Engineer: The target is N-glycosidase YbiA from Burkholderiaceae, with this sequence: MRKVDNITAFFGADDVFSNWHVAPFTYHDVRFNCVEQFKMFSKARLFGDEEIAAKILAFPHPASQKALGRTVRDFKDSVWLAKRESIVFVGCREKFAQNPPLLKILLESAPTVLVEASPTDRTWGVGLNDRDPRITDPTKWRGRNLLGITLMRVRDQLSST

The starting minibinder is: MSFKEIRKYFEGEKSEAVKKALDALDKAVKENKTSDELREIAKKQVPNDKKLQLKALRAAAMWELLNNIKDDKYTEEEKELLKEAIKRLAKEVQ

Predicted complex (target, then binder):
């Protein structure tokens, strides 16, 4: 991760804030190895695809979990768009709540703005790499930074407990 | 790798909207567009028929899986699971 001005930019699985970072947690008696696994499992369950849900749990690699999530049956984009932010919020909350060393890093990142520096992801990231000089100016971002926003909501909630 | 392998699963396709979407995806693959860009292209090419849009989205997903099979970081067992996912999607579009 890279701190510049009032932001903390993160990218890749080695960064604590990435949904691909290995961080085991349990939710309703199911164990997940990262937030991506939780996200894709929840997506499969949302569409009633128990076969893909089981494969996602059996597969330890986030890239495979994501690819399996693209195959869920009866996919409806509007249903997924309505649920994906709350799903990622729950996954991130449990990840940090159940991993005290990661929680410390999350809380200590305040008051900086958390930014996913993905040059290709304009939904969850800002559409810029971490070394782009525009990354410190939100009016210049090319993406919505939903993951950064979600992580800051989790940070706020967990700092009050 | 060419999009031609994905087109084989659509050889019986009757919808002109789906055929045009496959052409746009083929072009995007040749232009090295990302998987997220391919999905956006699929949605834009078939905006008014969700059943046909799903077929275009399935083609983009099959390409993503096929491209992942080429990744040397996966074991042979993992590659076979990805091939099974492609076969499952193929049944849904046929």
């Amino acid at each position: 991760m890279r701190k510049v001005d009032n932001i903390t930019a993160f990218f890749g699985a080695d960064d604590v804030f990435s949904n691909w970072h290995v961080a085991p947690f349990t939710y309703h008696d199911v164990r997940f190895n990262c937030v991506e696994q939780f996200k894709m499992f929840s997506k499969a369950r949302l569409f009633g695809d128990e076969e893909i849900a089981a494969k996602i749990l059996a597969f330890p690699h986030p890239a495979s979990q994501k690819a399996l999530g693209r195959t869920v049956r009866d996919f409806k984009d509007s249903v997924w768009l309505a649920k994906r932010e709350s799903i990622v919020f729950v996954g991130c909350r449990e990840k940090f709540a159940q991993n005290p060393p990661l929680l410390k890093i999350l809380l200590e990142s305040a008051p900086t703005v958390l930014v996913e520096a993905s040059p290709t992801d304009r939904t969850w990231g800002v559409g810029l790499n971490d070394r782009d000089p525009r990354i410190t100016d939100p009016t210049k971002w090319r993406g919505r930074n939903l993951l950064g926003i979600t992580l800051m909501r989790v940070r706020d909630q967990l700092s009050s407990t | 790798m060419s999009f031609k392998e994905i087109r084989k699963y659509f050889e019986g396709e009757k919808s002109e909207a789906v055929k045009k979407a496959l052409d746009a995806l083929d072009k995007a693959v040749k232009e090295n567009k990302t998987s997220d860009e391919l999905r956006e292209i699929a949605k834009k090419q078939v905006p008014n028929d969700k059943k046909l849009q799903l077929k275009a989205l399935r083609a983009a997903a099959m390409w993503e899986l096929l491209n992942n099979i080429k990744d040397d970081k996966y074991t042979e067992e993992e590659k076979e699971l990805l091939k099974e996912a492609i076969k499952r999607l193929a049944k849904e579009v046929q």

Analyst: All structures and outcomes here are computed predictions, with nothing measured in a lab.

Engineer: With the starting design as the reference, what do L54N and E78Y do? Binder Leu54, in helix 4, grazes target Phe75, while Glu78, in helix 5, lies against target Phe59 and hydrogen-bonds to His61.

Analyst: The variant ranks lower and has no reliable pose. Tyrosine may fit poorly beside target Phe59, but either change could be responsible.

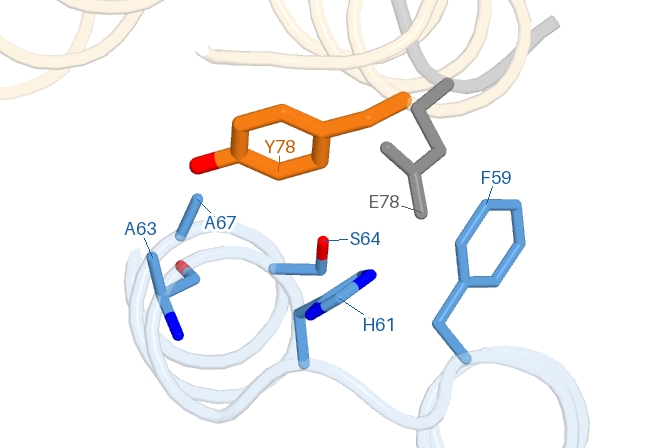
E78Y is shown near target Phe59 and His61, with the old side chain gray, the new one orange and target residues blue. Dashes in these pictures mark polar contacts in a single prediction; a bond that most other predictions lack is treated as absent in the text.

Engineer: What about L89F and E92R in helix 5? Leu89 rests on target Thr71, and Glu92 has no consistent partner.

Analyst: Predicted binding is weaker. The binder's placement is uncertain, so crowding of target Thr71 by the larger ring is only a guess.

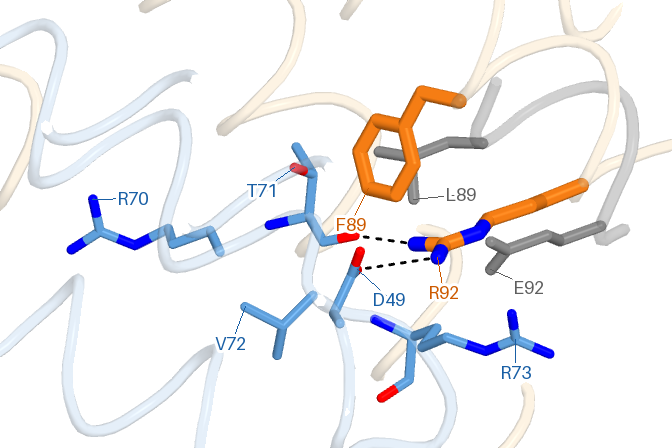
L89F and E92R are shown with target Arg70, Thr71 and Arg73.

Engineer: And L65A with K70D, in helix 4? Leu65 covers target Ala67, while binder Lys70 makes no lasting contact.

Analyst: Computed binding goes down, and no clear pose emerges. Alanine may be too short to cover target Ala67, though the charge reversal could also matter.

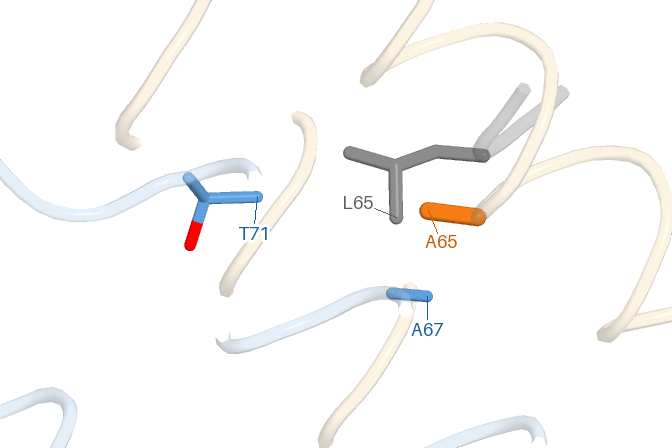
L65A is shown with target Ala67 and Thr71.

Engineer: Binder Arg88, in helix 5, forms salt bridges with target Asp49 and Glu51 and leans on Ile52. How does R88K fare?

Analyst: It is a poorer predicted binder, without a dependable pose. Lysine keeps the charge, so arginine's reach and broad guanidinium group probably help it engage both acids.

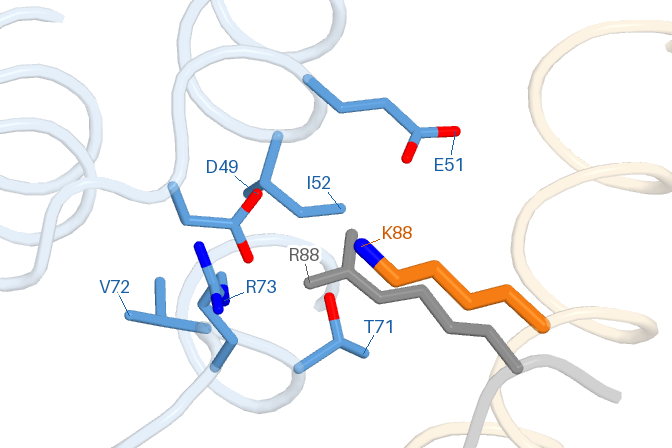
R88K is shown with target Asp49, Glu51 and Ile52.

Engineer: What happens with A61D and A85V? Ala61, in helix 4, just brushes target Arg70, and Ala85, in helix 5, has no regular contact.

Analyst: Predicted binding is much stronger, and this becomes the reference. Asp61 lies against target Arg70, and Val85 nestles among target Ile52, Lys55, Leu68 and Thr71. Binder Tyr74 also gains contact with target Phe59, and binder Arg88 hydrogen-bonds to the target's Thr71 backbone. Valine plausibly fills a largely nonpolar hollow while aspartate suits its positive neighbour, but their contributions cannot be separated.

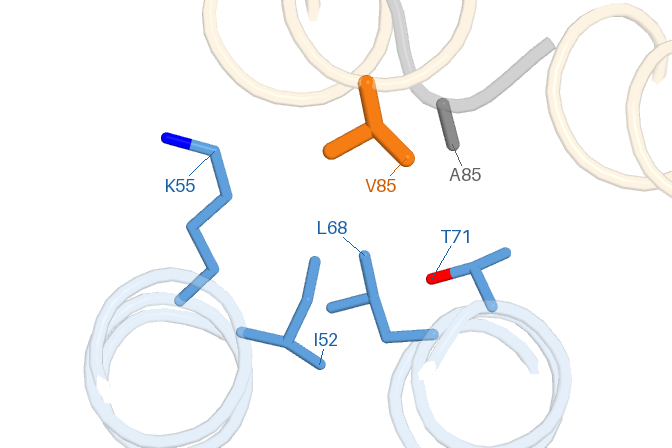
A85V is shown with target Ile52, Lys55, Leu68 and Thr71.

Engineer: How about R58Q with L81W? Arg58, in helix 4, hydrogen-bonds to the backbone of target Arg70, and Leu81, in helix 5, touches target Phe59.

Analyst: That pair ranks far lower and cannot be placed with confidence. Glutamine may fall short of the backbone, tryptophan may be too bulky, or both.

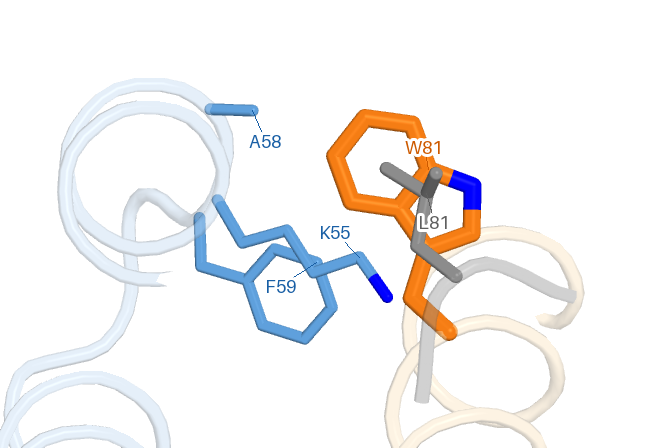
L81W is shown with target Lys55, Ala58 and Phe59.

Engineer: Take V85D and R88E. Val85 sits in the hollow by target Ile52, and Arg88 pairs with target Asp49 and Glu51.

Analyst: Computed binding drops sharply, leaving no trustworthy pose. One change would probably bury a charge among nonpolar groups, and the other would set an acid against acids.

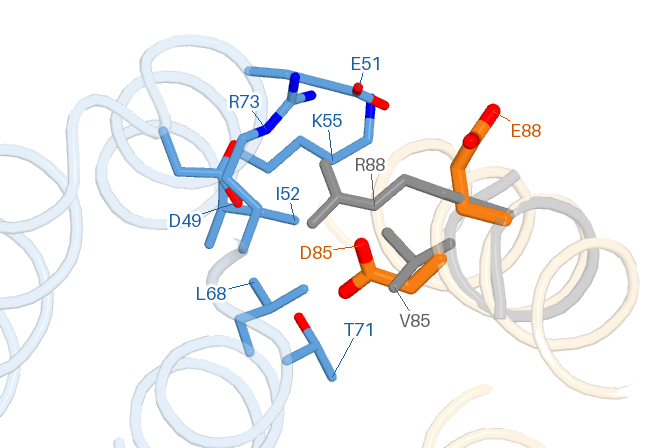
V85D and R88E are overlaid on the reference pose near target Asp49, Glu51, Ile52 and Leu68.

Engineer: What of E78A and L89R in helix 5, where Glu78 meets target Phe59 and Leu89 meets target Thr71?

Analyst: This is a much poorer predicted binder, with an unresolved pose. Packing could suffer at both spots, so neither change takes the blame alone.

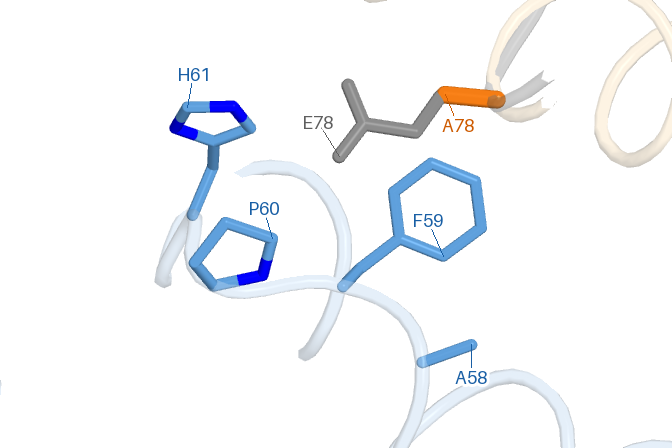
E78A is overlaid on the reference pose near target Phe59 and His61.

Engineer: Binder Leu65 lies over target Ala67. What does L65N do?

Analyst: Predicted binding is far weaker, and the new contacts are uncertain. A short polar amide is probably a poor substitute for leucine against alanine's methyl group.

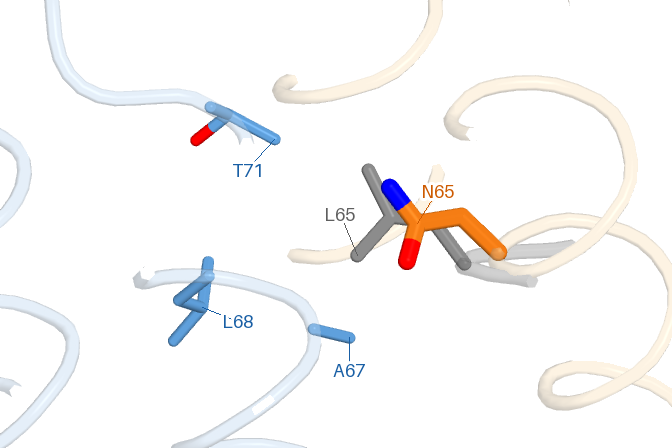
L65N is overlaid on the reference pose near target Ala67, Leu68 and Thr71.

Engineer: And L65T, at that same contact with target Ala67?

Analyst: It ranks far lower too. Thr65 hardly reaches target Ala67, and the binder shifts. Its Asp61 gains a salt bridge to target Arg70, but its Asp36 loses those to target Lys66 and Arg70. Leucine's nonpolar length seems to keep this region seated.

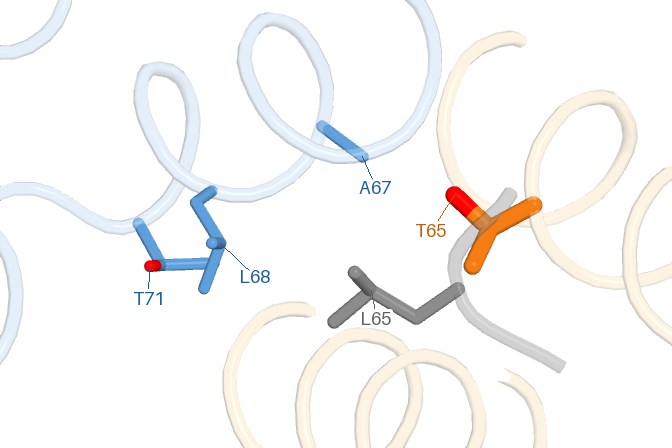
L65T is shown with target Ala67, Leu68 and Thr71.

Engineer: Consider D36P and E64Q. Asp36, in helix 3, pairs with target Lys66 and Arg70. Glu64, in helix 4, touches target Ala67 and also forms a salt bridge with Arg70.

Analyst: Computed binding goes down steeply, with no settled pose. Both changes remove an acid facing a positive patch, and proline may also distort helix 3.

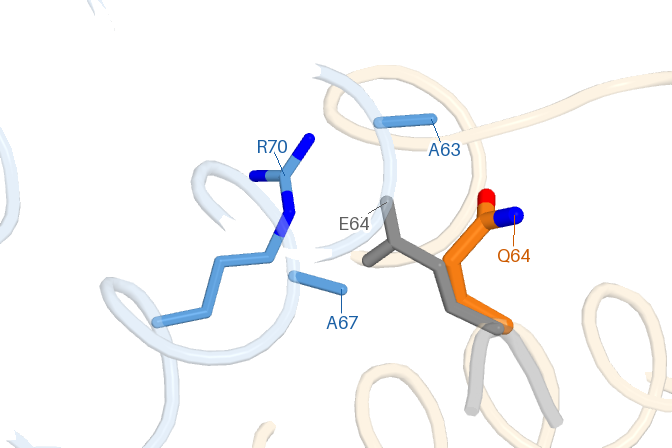
E64Q is overlaid on the reference pose near target Ala63, Ala67 and Arg70.

Engineer: How does V85K do, where valine contacts target Ile52, Lys55, Leu68 and Thr71?

Analyst: The variant is a far poorer predicted binder and lacks a reliable placement. The hollow apparently prefers a compact nonpolar side chain to a long charged one, especially beside target Lys55.

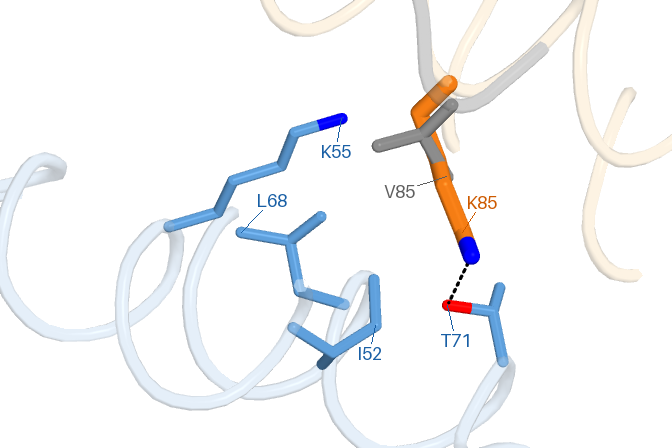
V85K is shown with target Ile52, Lys55, Leu68 and Thr71.

Engineer: What about E64W, replacing the glutamate that touches target Ala67 and pairs with Arg70?

Analyst: Predicted binding is weaker. Trp64 spreads over target Ala63, Ser64 and Ala67, and binder Ser35 gains a hydrogen bond to target Arg70. These seem not to repay the lost salt bridge, and binder Tyr74 also stops packing against target Ser64.

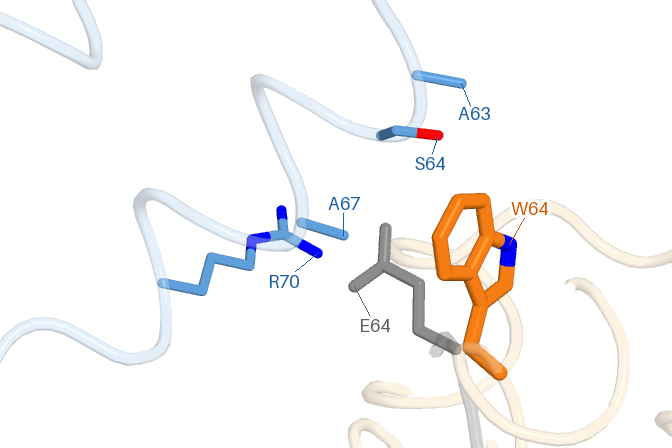
E64W is shown with target Ala63, Ser64, Ala67 and Arg70.

Engineer: And E64Y with K73D? Glu64 has those same partners, and Lys73, in a binder loop, leans on target His61.

Analyst: Together they rank far lower. Tyr64 keeps contact with target Ala67 but not Arg70, and Asp73 only skims target His61. The missing salt bridge probably hurts again, and the shorter loop residue may add to the cost.

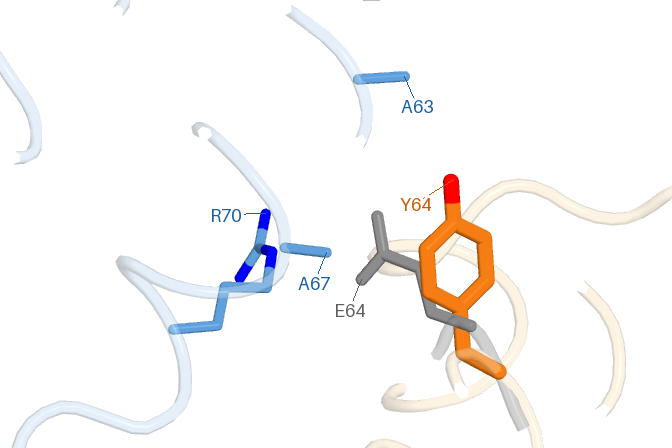
E64Y is shown with target Ala63, Ala67 and Arg70.

Engineer: Binder Glu78 rests against target Phe59. What does E78Q do?

Analyst: Computed binding goes up, making this the reference. Gln78 stays against target Phe59 and adds a hydrogen bond to the Ala58 backbone, while binder Leu81 gains contact with target Lys55. Unlike a carboxylate, an amide can donate a hydrogen bond to a backbone carbonyl, which likely explains the gain.

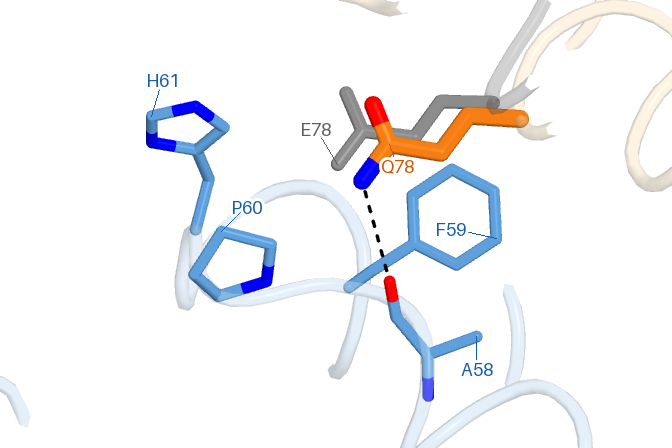
E78Q is shown with target Ala58, Phe59 and His61.

Engineer: How do L65A and R88E fare? Leu65 covers target Ala67, and Arg88 bridges target Asp49 and Glu51, though it sits near the target's positive Arg73.

Analyst: Predicted binding is much weaker, and the pose is unclear. Any relief near target Arg73 is presumably outweighed by repulsion from the acids, reduced nonpolar contact, or both.

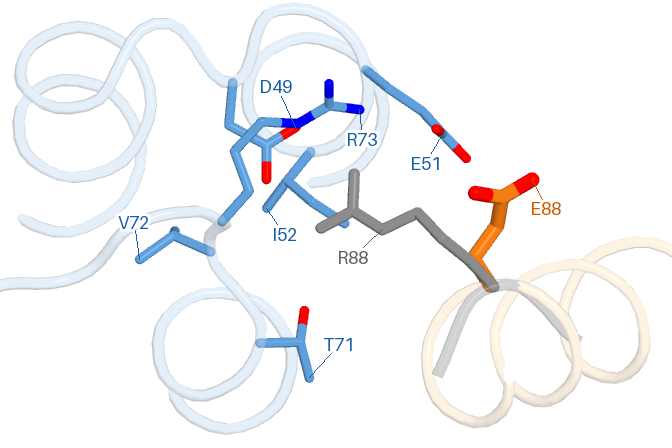
R88E is overlaid on the reference pose near target Asp49, Glu51 and Arg73.

Engineer: What about T34S? Thr34 is in a binder loop and has no persistent target contact in the reference.

Analyst: It ranks about the same, so the reference stays. Serine finds no regular partner either, suggesting that threonine's methyl group matters little here.

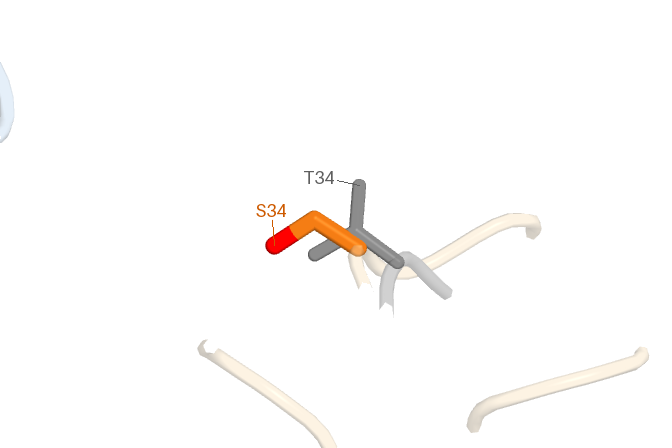
T34S is shown with no target residue close enough to draw.

Engineer: And Q78E with R88E? Gln78 engages target Ala58 and Phe59, and Arg88 pairs with target Asp49 and Glu51.

Analyst: Computed binding falls a long way, with no convincing pose. Restoring Glu78 should give up the backbone hydrogen bond, and Glu88 probably compounds that by facing two acids.

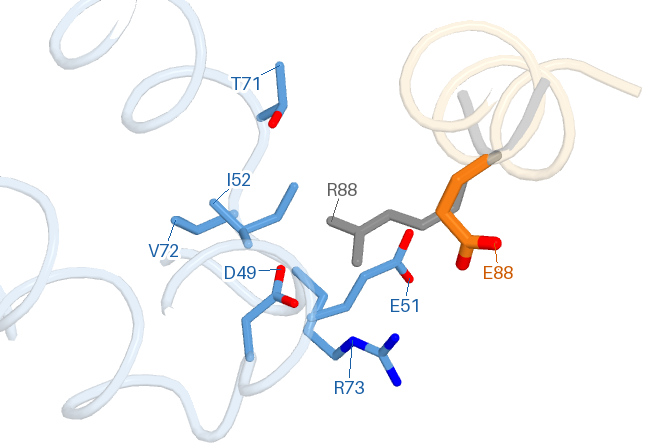
R88E is overlaid on the reference pose near target Asp49, Glu51 and Ile52.

Engineer: Which design ranks highest overall?

Analyst: The one carrying A61D, E78Q and A85V, which ranks far above the start: MSFKEIRKYFEGEKSEAVKKALDALDKAVKENKTSDELREIAKKQVPNDKKLQLKALRAADMWELLNNIKDDKYTEEQKELLKEVIKRLAKEVQ

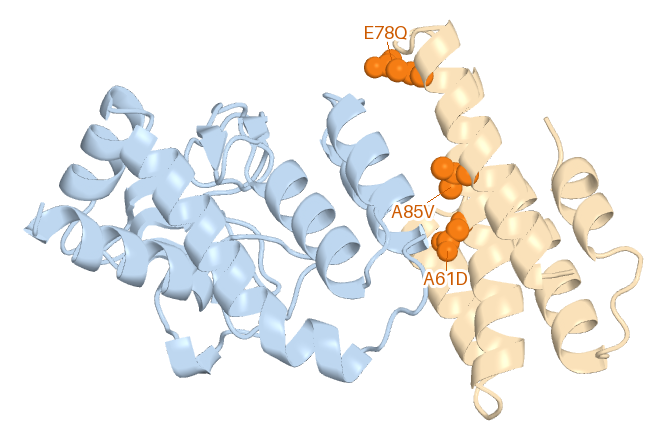
The final complex is shown with the target pale blue, the binder pale orange and the side chains that differ from the start as orange spheres.

Engineer: So what does this target want from a binder?

Analyst: The predictions favor a nonpolar centre flanked by matching charges. The centre takes a compact valine at binder position 85, against target Ile52, Lys55 and Thr71, and a leucine at 65, over target Ala67. Binder Leu81, Leu82 and Leu89 extend that surface, though no variant isolates them. At binder position 78, glutamine is preferred to glutamate, apparently as a donor to the target's Ala58 backbone.

On one flank, target Asp49 and Glu51 favor arginine at binder position 88, even over lysine. On the other, target Lys66 and Arg70 are met by the binder's acidic Asp36 and Glu64, with the clearest evidence for Glu64. For stronger predicted binding, avoid charge at 85, short or polar side chains at 65, an acid at 88, and trading the salt bridge at 64 for an aromatic ring.